# Fitting a nanobody to a Sphingomonas DUF4019 protein

How can a binder cover greasy side chains without stranding the polar groups beside them? That is the problem posed by this site on a DUF4019 domain-containing protein from Sphingomonas sp. Leaf339, where strands bearing hydrophobic residues run next to loops bearing amides and an acid. The binder is a nanobody of 121 residues. All structures and binding effects here are computed, not measured.

Target sequence, possibly one domain of the protein: MTVRYEVMSLAGVAALLIAGPAAAEPGQYAGALKKMLSETAAGNCPADLMGDRLLAACKEQLPRMRTALVAEGPIKTMTFATAVGQGEERIETYDVTFTKGTTAKWQIGIFQNRKFQVTYSNG

Starting nanobody: QVQLVETGGGLVQPGGSLRLSCAASGFGVFILRMGWARQVPGKGLEWVSYIGLLGGAYYQDSVKGRFTISRDNAKSTVYLQMNSLKPEDTAVYYCATRYLDLSTGKLYTSWGQGTQVTVSS

A model of the two together, with the target as the first chain:
Amino acid sequence: MTVRYEVMSLAGVAALLIAGPAAAEPGQYAGALKKMLSETAAGNCPADLMGDRLLAACKEQLPRMRTALVAEGPIKTMTFATAVGQGEERIETYDVTFTKGTTAKWQIGIFQNRKFQVTYSNG
Amino acid sequence: QVQLVETGGGLVQPGGSLRLSCAASGFGVFILRMGWARQVPGKGLEWVSYIGLLGGAYYQDSVKGRFTISRDNAKSTVYLQMNSLKPEDTAVYYCATRYLDLSTGKLYTSWGQGTQVTVSS
């Protein structure tokens, strides 16, 4: 059984959207994520970035997180992958590559009351 | 997946009170927003109230001052205290949640099966 599709090309729409400020950063949270990971590797949970519940979770897991992050080495690259949600419910995903060669996906978002309520990794 | 269990519905006289509860459960989820919608007989589904992670609440105009929403984040439970009930409040009340699935990184909405509230003499 043959199914025929009529597909409007998204390339035309995407090209119009890209034709604006082409250098505009698609992700908004890369700097905060980088700081969170760097501070955690240094043994600190940055209270100015983390909502109360996230901060408590960071402090509880800090020795384990620090050991794991130090073993990976500094961040080599951090590349915006995707986002879901809007406004205060926006969550961004980054591909983070460390100097020792591993890559992990990290999520950061739910920016409410000037702080992030969610940061985590699925590996 | 988030599963929702609603309790607290029933039959009450006009002017009475009921307290609805809804407990959310599931592995690997982060609950963002919880709330209540209702299906009034002969009408469509309408939002009644919802509450965000940090406690910001919405109420439809017809229930402001009579209904109070609250949540207990440690128990993943939302409550709706319904006072000064009117026959017009008769409906099936559905719990709903907006949540992040940590394994997929995606946002979802789950709905309960509903609990009947009847306000009648």

Numbering runs sequentially along each chain, without an antibody scheme. Mutations are always in the binder, whose recognition loops are CDR1, CDR2 and CDR3. Each variant is built from and compared with the reference, the best design so far.

## CDR1 beside the target's E89 and V118

R33 in CDR1 forms a salt bridge with the target's E89. What does R33S do?

Prediction: The variant ranks lower and is not kept. It has no reliable pose, but serine is short and neutral, so losing the charge pair is a plausible cause.

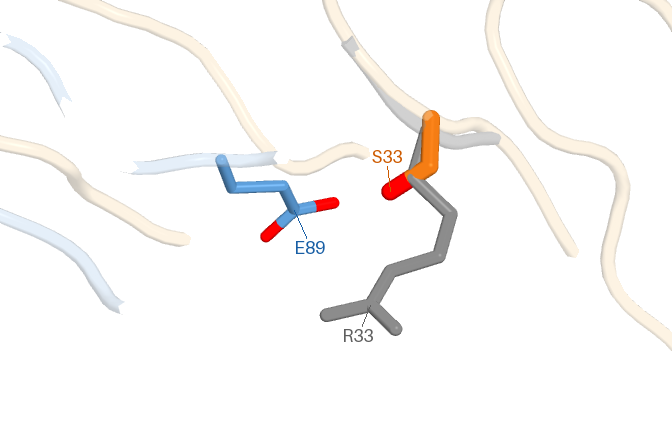
R33S is shown near target E89, with the old side chain gray, the new one orange and target residues blue. Each close-up shows one of several predicted models, with close polar atoms joined by dashes; the text goes by what most predictions agree on, which may be fewer bonds.

F30, also in CDR1, rests against the target's V118. How does F30S fare?

Prediction: It is expected to reduce affinity sharply and is dropped. No dependable pose emerges. A small hydroxyl side chain probably supplies too little hydrophobic bulk for the interface or for the loop itself.

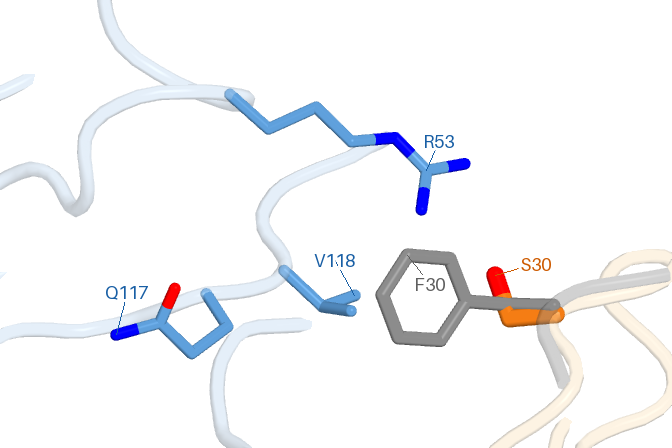
F30S is shown with target R53, Q117 and V118.

## CDR3 and the target's strands

Binder F30 contacts target V118. In CDR3, L102 lies against target Y120 and hydrogen-bonds through its backbone to Y120 and N122, while G105 grazes V84 and Y120. What follows from F30L+L102W+G105Y?

Prediction: The variant falls far behind and is discarded. Its placement is uncertain. Two large new rings may crowd CDR3, though no single mutation can be blamed.

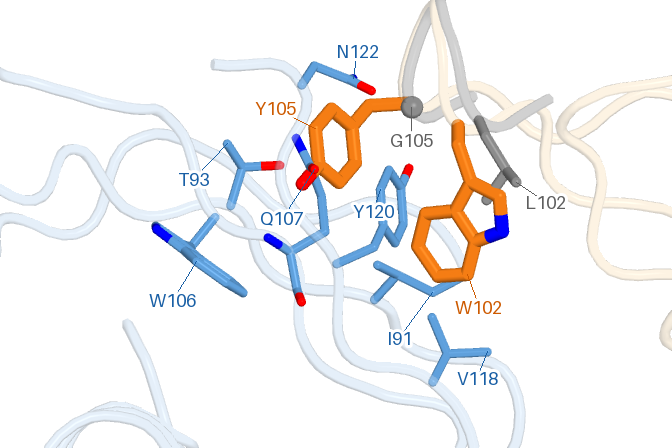
G105Y and L102W are shown with target I91, T93, Q107, Y120 and N122.

G105 has no side chain and only brushes target V84 and Y120. What about G105V alone?

Prediction: It is predicted to bind far better and becomes the reference. V105 packs against target Q107, suggesting that a compact branched group fills space that glycine leaves empty; it may also stiffen the loop. The gain comes even though binder L107 loses contact with target V84 and binder R71 approaches the similarly charged target R53.

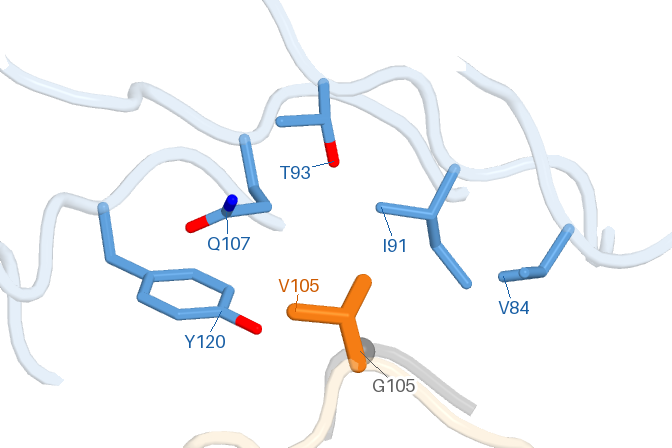
G105V is shown with target V84, I91, T93, Q107 and Y120.

## The target's N-terminal segment and its neighbors

In the reference, I31 of CDR1 leans on L10, near the target's N-terminus. What is the effect of I31N?

Prediction: The ranking is about level, and the reference stays. The pose shifts and N31 finds no steady partner, so the hydrophobic contact with L10 appears dispensable.

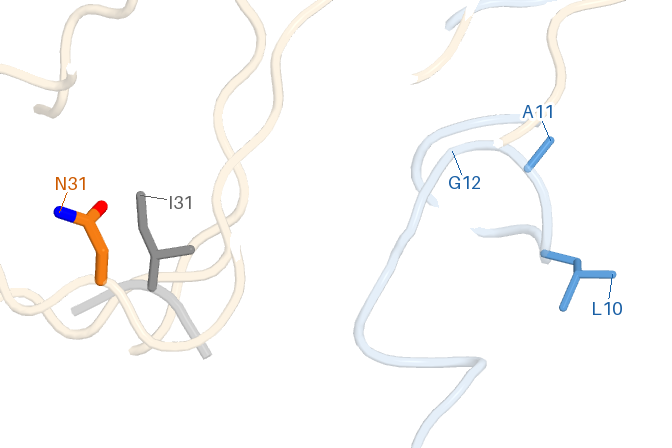
I31N is shown with target L10, A11 and G12.

Binder L102 packs against target Y120, with backbone hydrogen bonds to Y120 and N122. How does L102F compare?

Prediction: Binding is expected to be much the same, so the mutation is not adopted here. In a shifted pose, F102 keeps those interactions and also reaches target Y5 and E6. The ring seems to fit, but the extra contact brings no evident benefit.

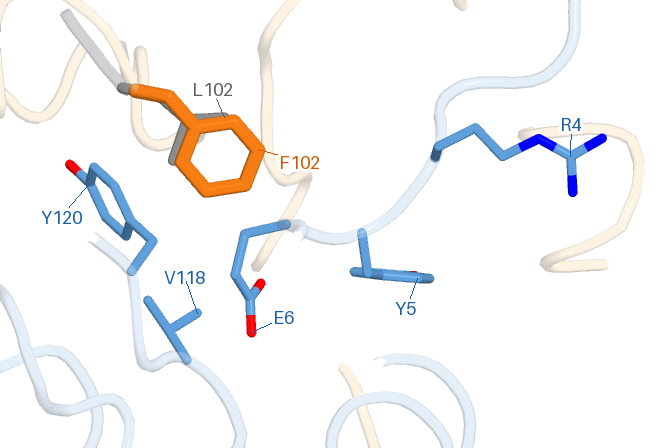
L102F is shown with target R4, Y5, E6, V118 and Y120.

In CDR2, Y50 touches target V13, and L53 touches L10, Q112 and Q117. R98 in CDR3 forms a salt bridge with target E89. What does Y50E+L53F+R98E do?

Prediction: It ranks far lower, with no trustworthy pose, and is set aside. Putting an acid where arginine paired with E89 could turn attraction into repulsion, but the other two mutations may contribute.

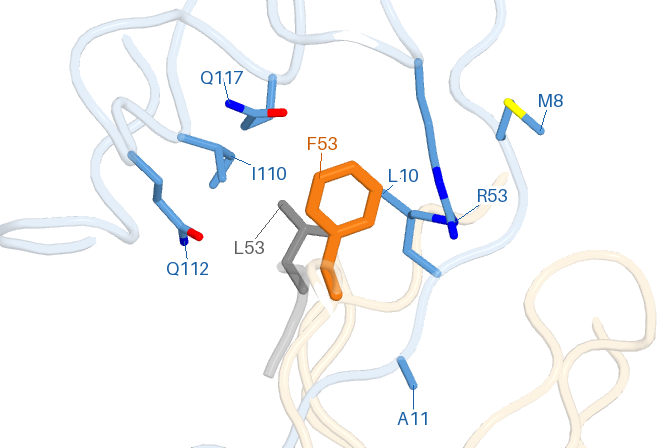
L53F is shown with target L10, R53, I110, Q112 and Q117.

G52 in CDR2 makes only glancing contact with target A11. What happens with G52D?

Prediction: The variant comes out about even and is not kept. D52 has no stable target contact, so its charge may simply face water. As the pose shifts, binder L54 leaves target Q112 and binder R71 moves away from target R53, changes that might offset each other.

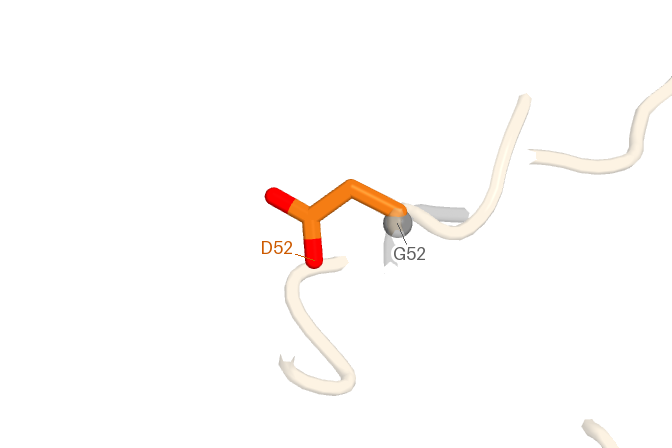
G52D is shown with no target residue close enough to draw.

M34 in CDR1 lies against target A11, binder Y50 against V13, and binder L53 against L10, Q112 and Q117. How does M34Y+Y50W+L53R fare?

Prediction: It is predicted to impair binding severely and is dropped. The model cannot place it with confidence. All three side chains grow and one gains a charge, so crowding or a poorly accommodated charge is possible.

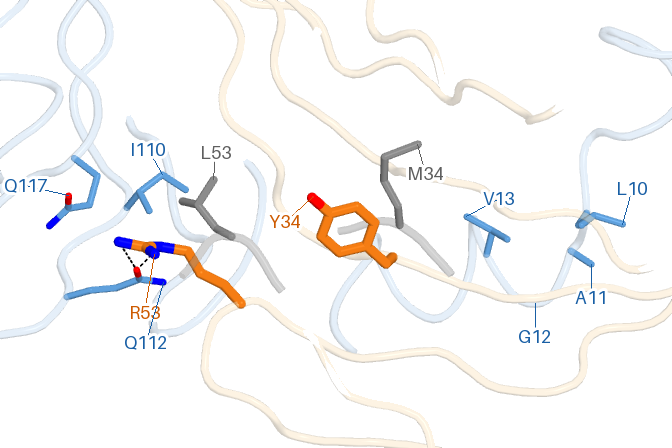
L53R and M34Y are shown with target L10, A11, V13, Q112 and Q117.

Binder G35 and T109 have no steady target contacts, whereas L53 meets target L10, Q112 and Q117. What comes of G35A+L53F+T109D?

Prediction: This variant ranks much lower, lacks a reliable pose and is not kept. L53F again appears in a losing combination, but never alone, and the other mutations could disturb the nanobody's own structure.

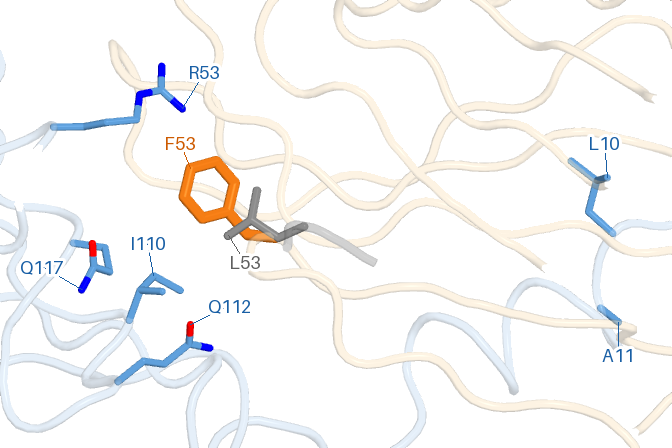
L53F is shown with target L10, I110, Q112 and Q117.

Binder Y50 contacts target V13, and L100 in CDR3 contacts I91. Binder L102 packs on Y120 and makes backbone bonds to Y120 and N122. What does Y50V+L100I+L102Q do?

Prediction: It is predicted to bind worse, so the reference stands. I100 and Q102 preserve their predecessors' contacts, but V50 has no steady partner. The pose shifts, separating binder L107 from target I91 and binder R71 from target R53. Reduced hydrophobic packing may explain the decline, though the mutations cannot be disentangled.

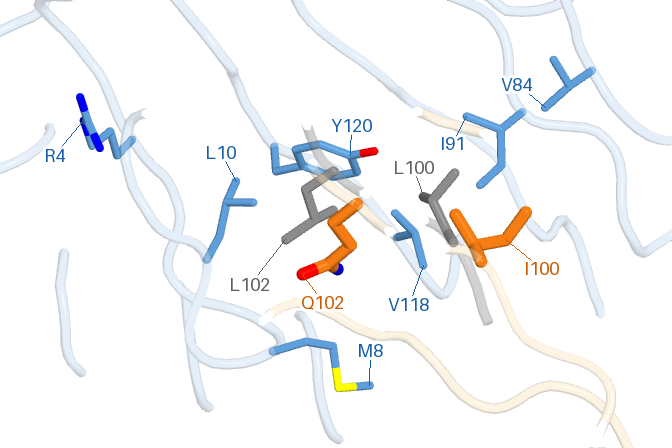
L102Q and L100I are shown with target V84, I91, V118 and Y120.

## Around the target's E89 and the base of CDR3

In the current reference, binder R33 makes backbone-to-backbone hydrogen bonds with target A11 and G12, packs against G12 and bonds to the backbone of V13. What is the effect of R33W?

Prediction: A large loss of affinity is expected, and the variant is discarded without a dependable pose. Like serine, tryptophan lacks arginine's long, charged, hydrogen-bonding arm, which may be what this position needs.

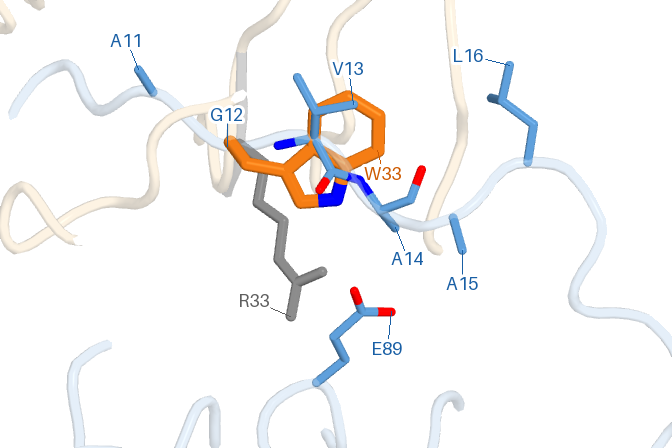
R33W is shown with target A11, G12, V13 and E89.

T109, near the end of CDR3, has no steady contact with the target. How does T109G compare?

Prediction: It comes out far behind, with no settled pose, and is dropped. Target contacts do not explain this. Threonine may help support the base of CDR3, which glycine would loosen.

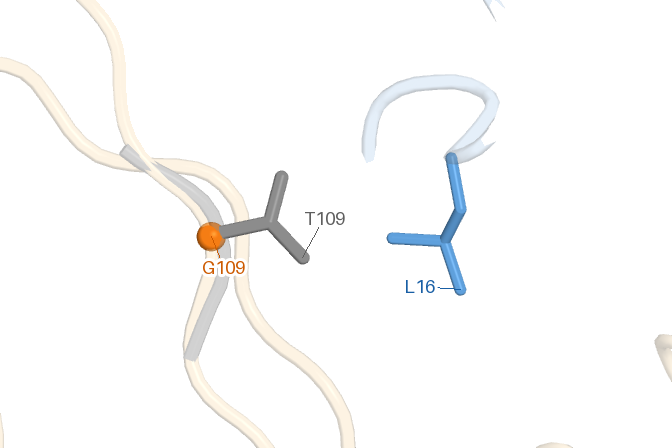
T109G is shown with target L16.

Binder R98 pairs with the target's E89. What follows from R98L?

Prediction: The variant ranks far lower and is not kept. Its pose is uncertain, but leucine cannot form a salt bridge. Together with the earlier combination containing R98E, this suggests that positive charge matters here.

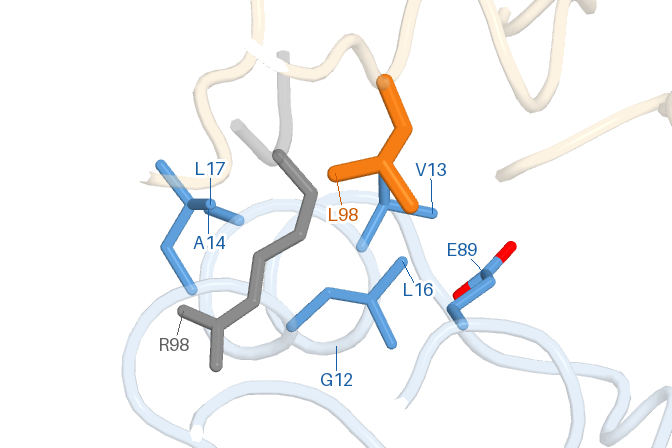
R98L is shown with target V13, A14, L16 and E89.

Binder M34 packs against target A11. What does M34L do?

Prediction: Affinity is expected to change little, and the reference stays. The variant adopts a different pose in which L34 has no steady target contact, so the A11 contact does not seem essential.

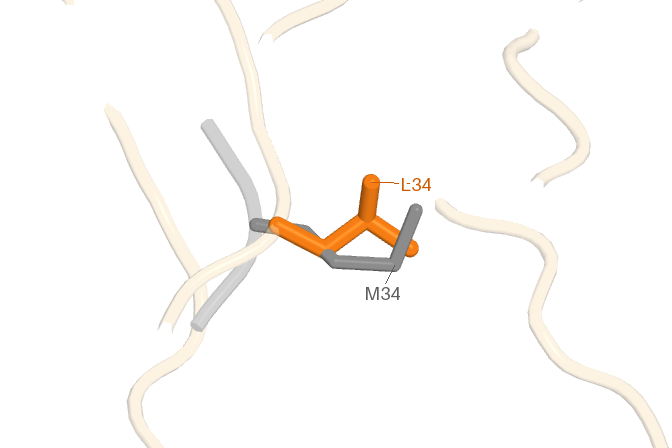
M34L is shown with no target residue close enough to draw.

## The patch from the target's I110 to N122

Binder F30 contacts target V7, I110 and V118. Binder L102 packs on Y120 and makes backbone bonds to Y120 and N122, while its neighbor S103 skims N122. How does F30L+L102F+S103E fare?

Prediction: It is predicted to improve binding and becomes the reference, retaining G105V. L30 only grazes V118, F102 maintains the Y120 and N122 interactions, and E103 barely reaches N122. The pose shifts and binder R71 leaves target R53, which may ease repulsion, although variants that did not improve also lose that pairing. L102F alone made little difference, and the contacts do not reveal which mutation or combination helps.

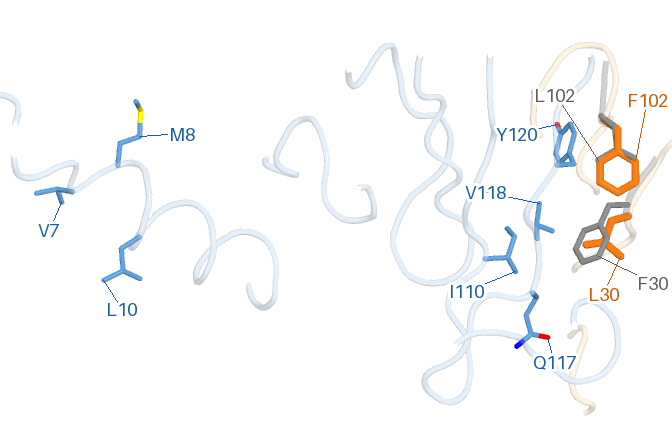
L102F and F30L are shown with target V7, I110, V118 and Y120.

L54 in CDR2 rests against target Q112 and Q117. Binder F102 packs on Y120 with backbone bonds to Y120 and N122, and E103 brushes N122. What happens with L54N+F102V+E103S?

Prediction: It is predicted to bind far worse and is dropped. N54 only skims target Q112 and N113, V102 keeps its predecessor's partners, and S103 gains a backbone bond to N122. In the shifted pose, binder N73 meets target R53 and binder L32 loses target E89. Less nonpolar surface at positions 54 and 102 may be responsible, but neither change is isolated.

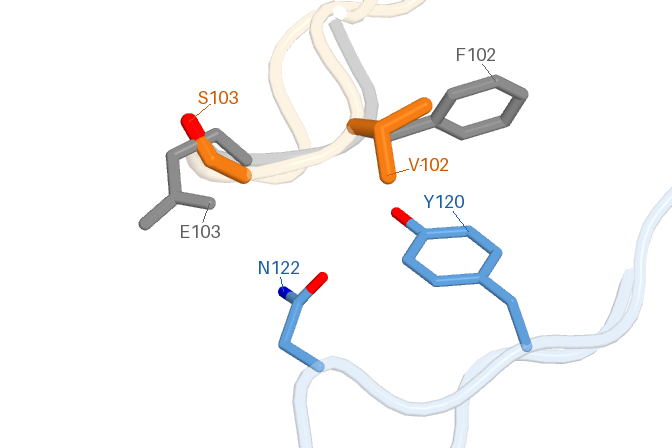
F102V and E103S are shown with target Y120 and N122.

## What this target asks of a binder

The best design overall is F30L+L102F+S103E+G105V. It ranks far above the start in the prediction, and its modelled interface is moderately confident.

Final nanobody: QVQLVETGGGLVQPGGSLRLSCAASGFGVLILRMGWARQVPGKGLEWVSYIGLLGGAYYQDSVKGRFTISRDNAKSTVYLQMNSLKPEDTAVYYCATRYLDFETVKLYTSWGQGTQVTVSS

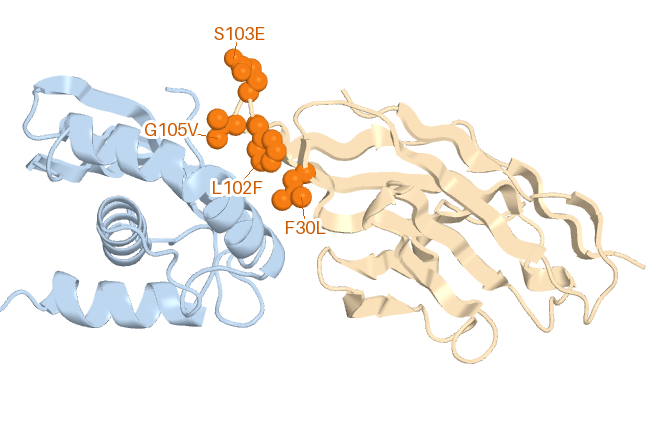
The final complex has the target in pale blue, the binder in pale orange and side chains that differ from the start as orange spheres.

The predictions favor arginines at binder positions 33 and 98, both paired with target E89 in the final model. They also favor a compact hydrophobic residue at 105, where valine against target Q107 gives the only gain traceable to one mutation. Leucine or phenylalanine suits 102, covering target Y120 while the backbone bonds to Y120 and N122.

Leucines complete the modelled interface, although none is tested alone: binder L100 and L107 meet target I91, L100 also meets V118, L32 meets E89 and I110, and L53 and L54 lie along the Q112 and Q117 patch. Contacts with the target's N-terminal segment vary between poses and look less dependable.

The predictions argue against replacing either arginine, putting serine in place of a hydrophobic residue at 30, or putting glycine at 109. Combinations that enlarge position 53 or crowd CDR3 with large rings also rank poorly, though their individual mutations remain unresolved.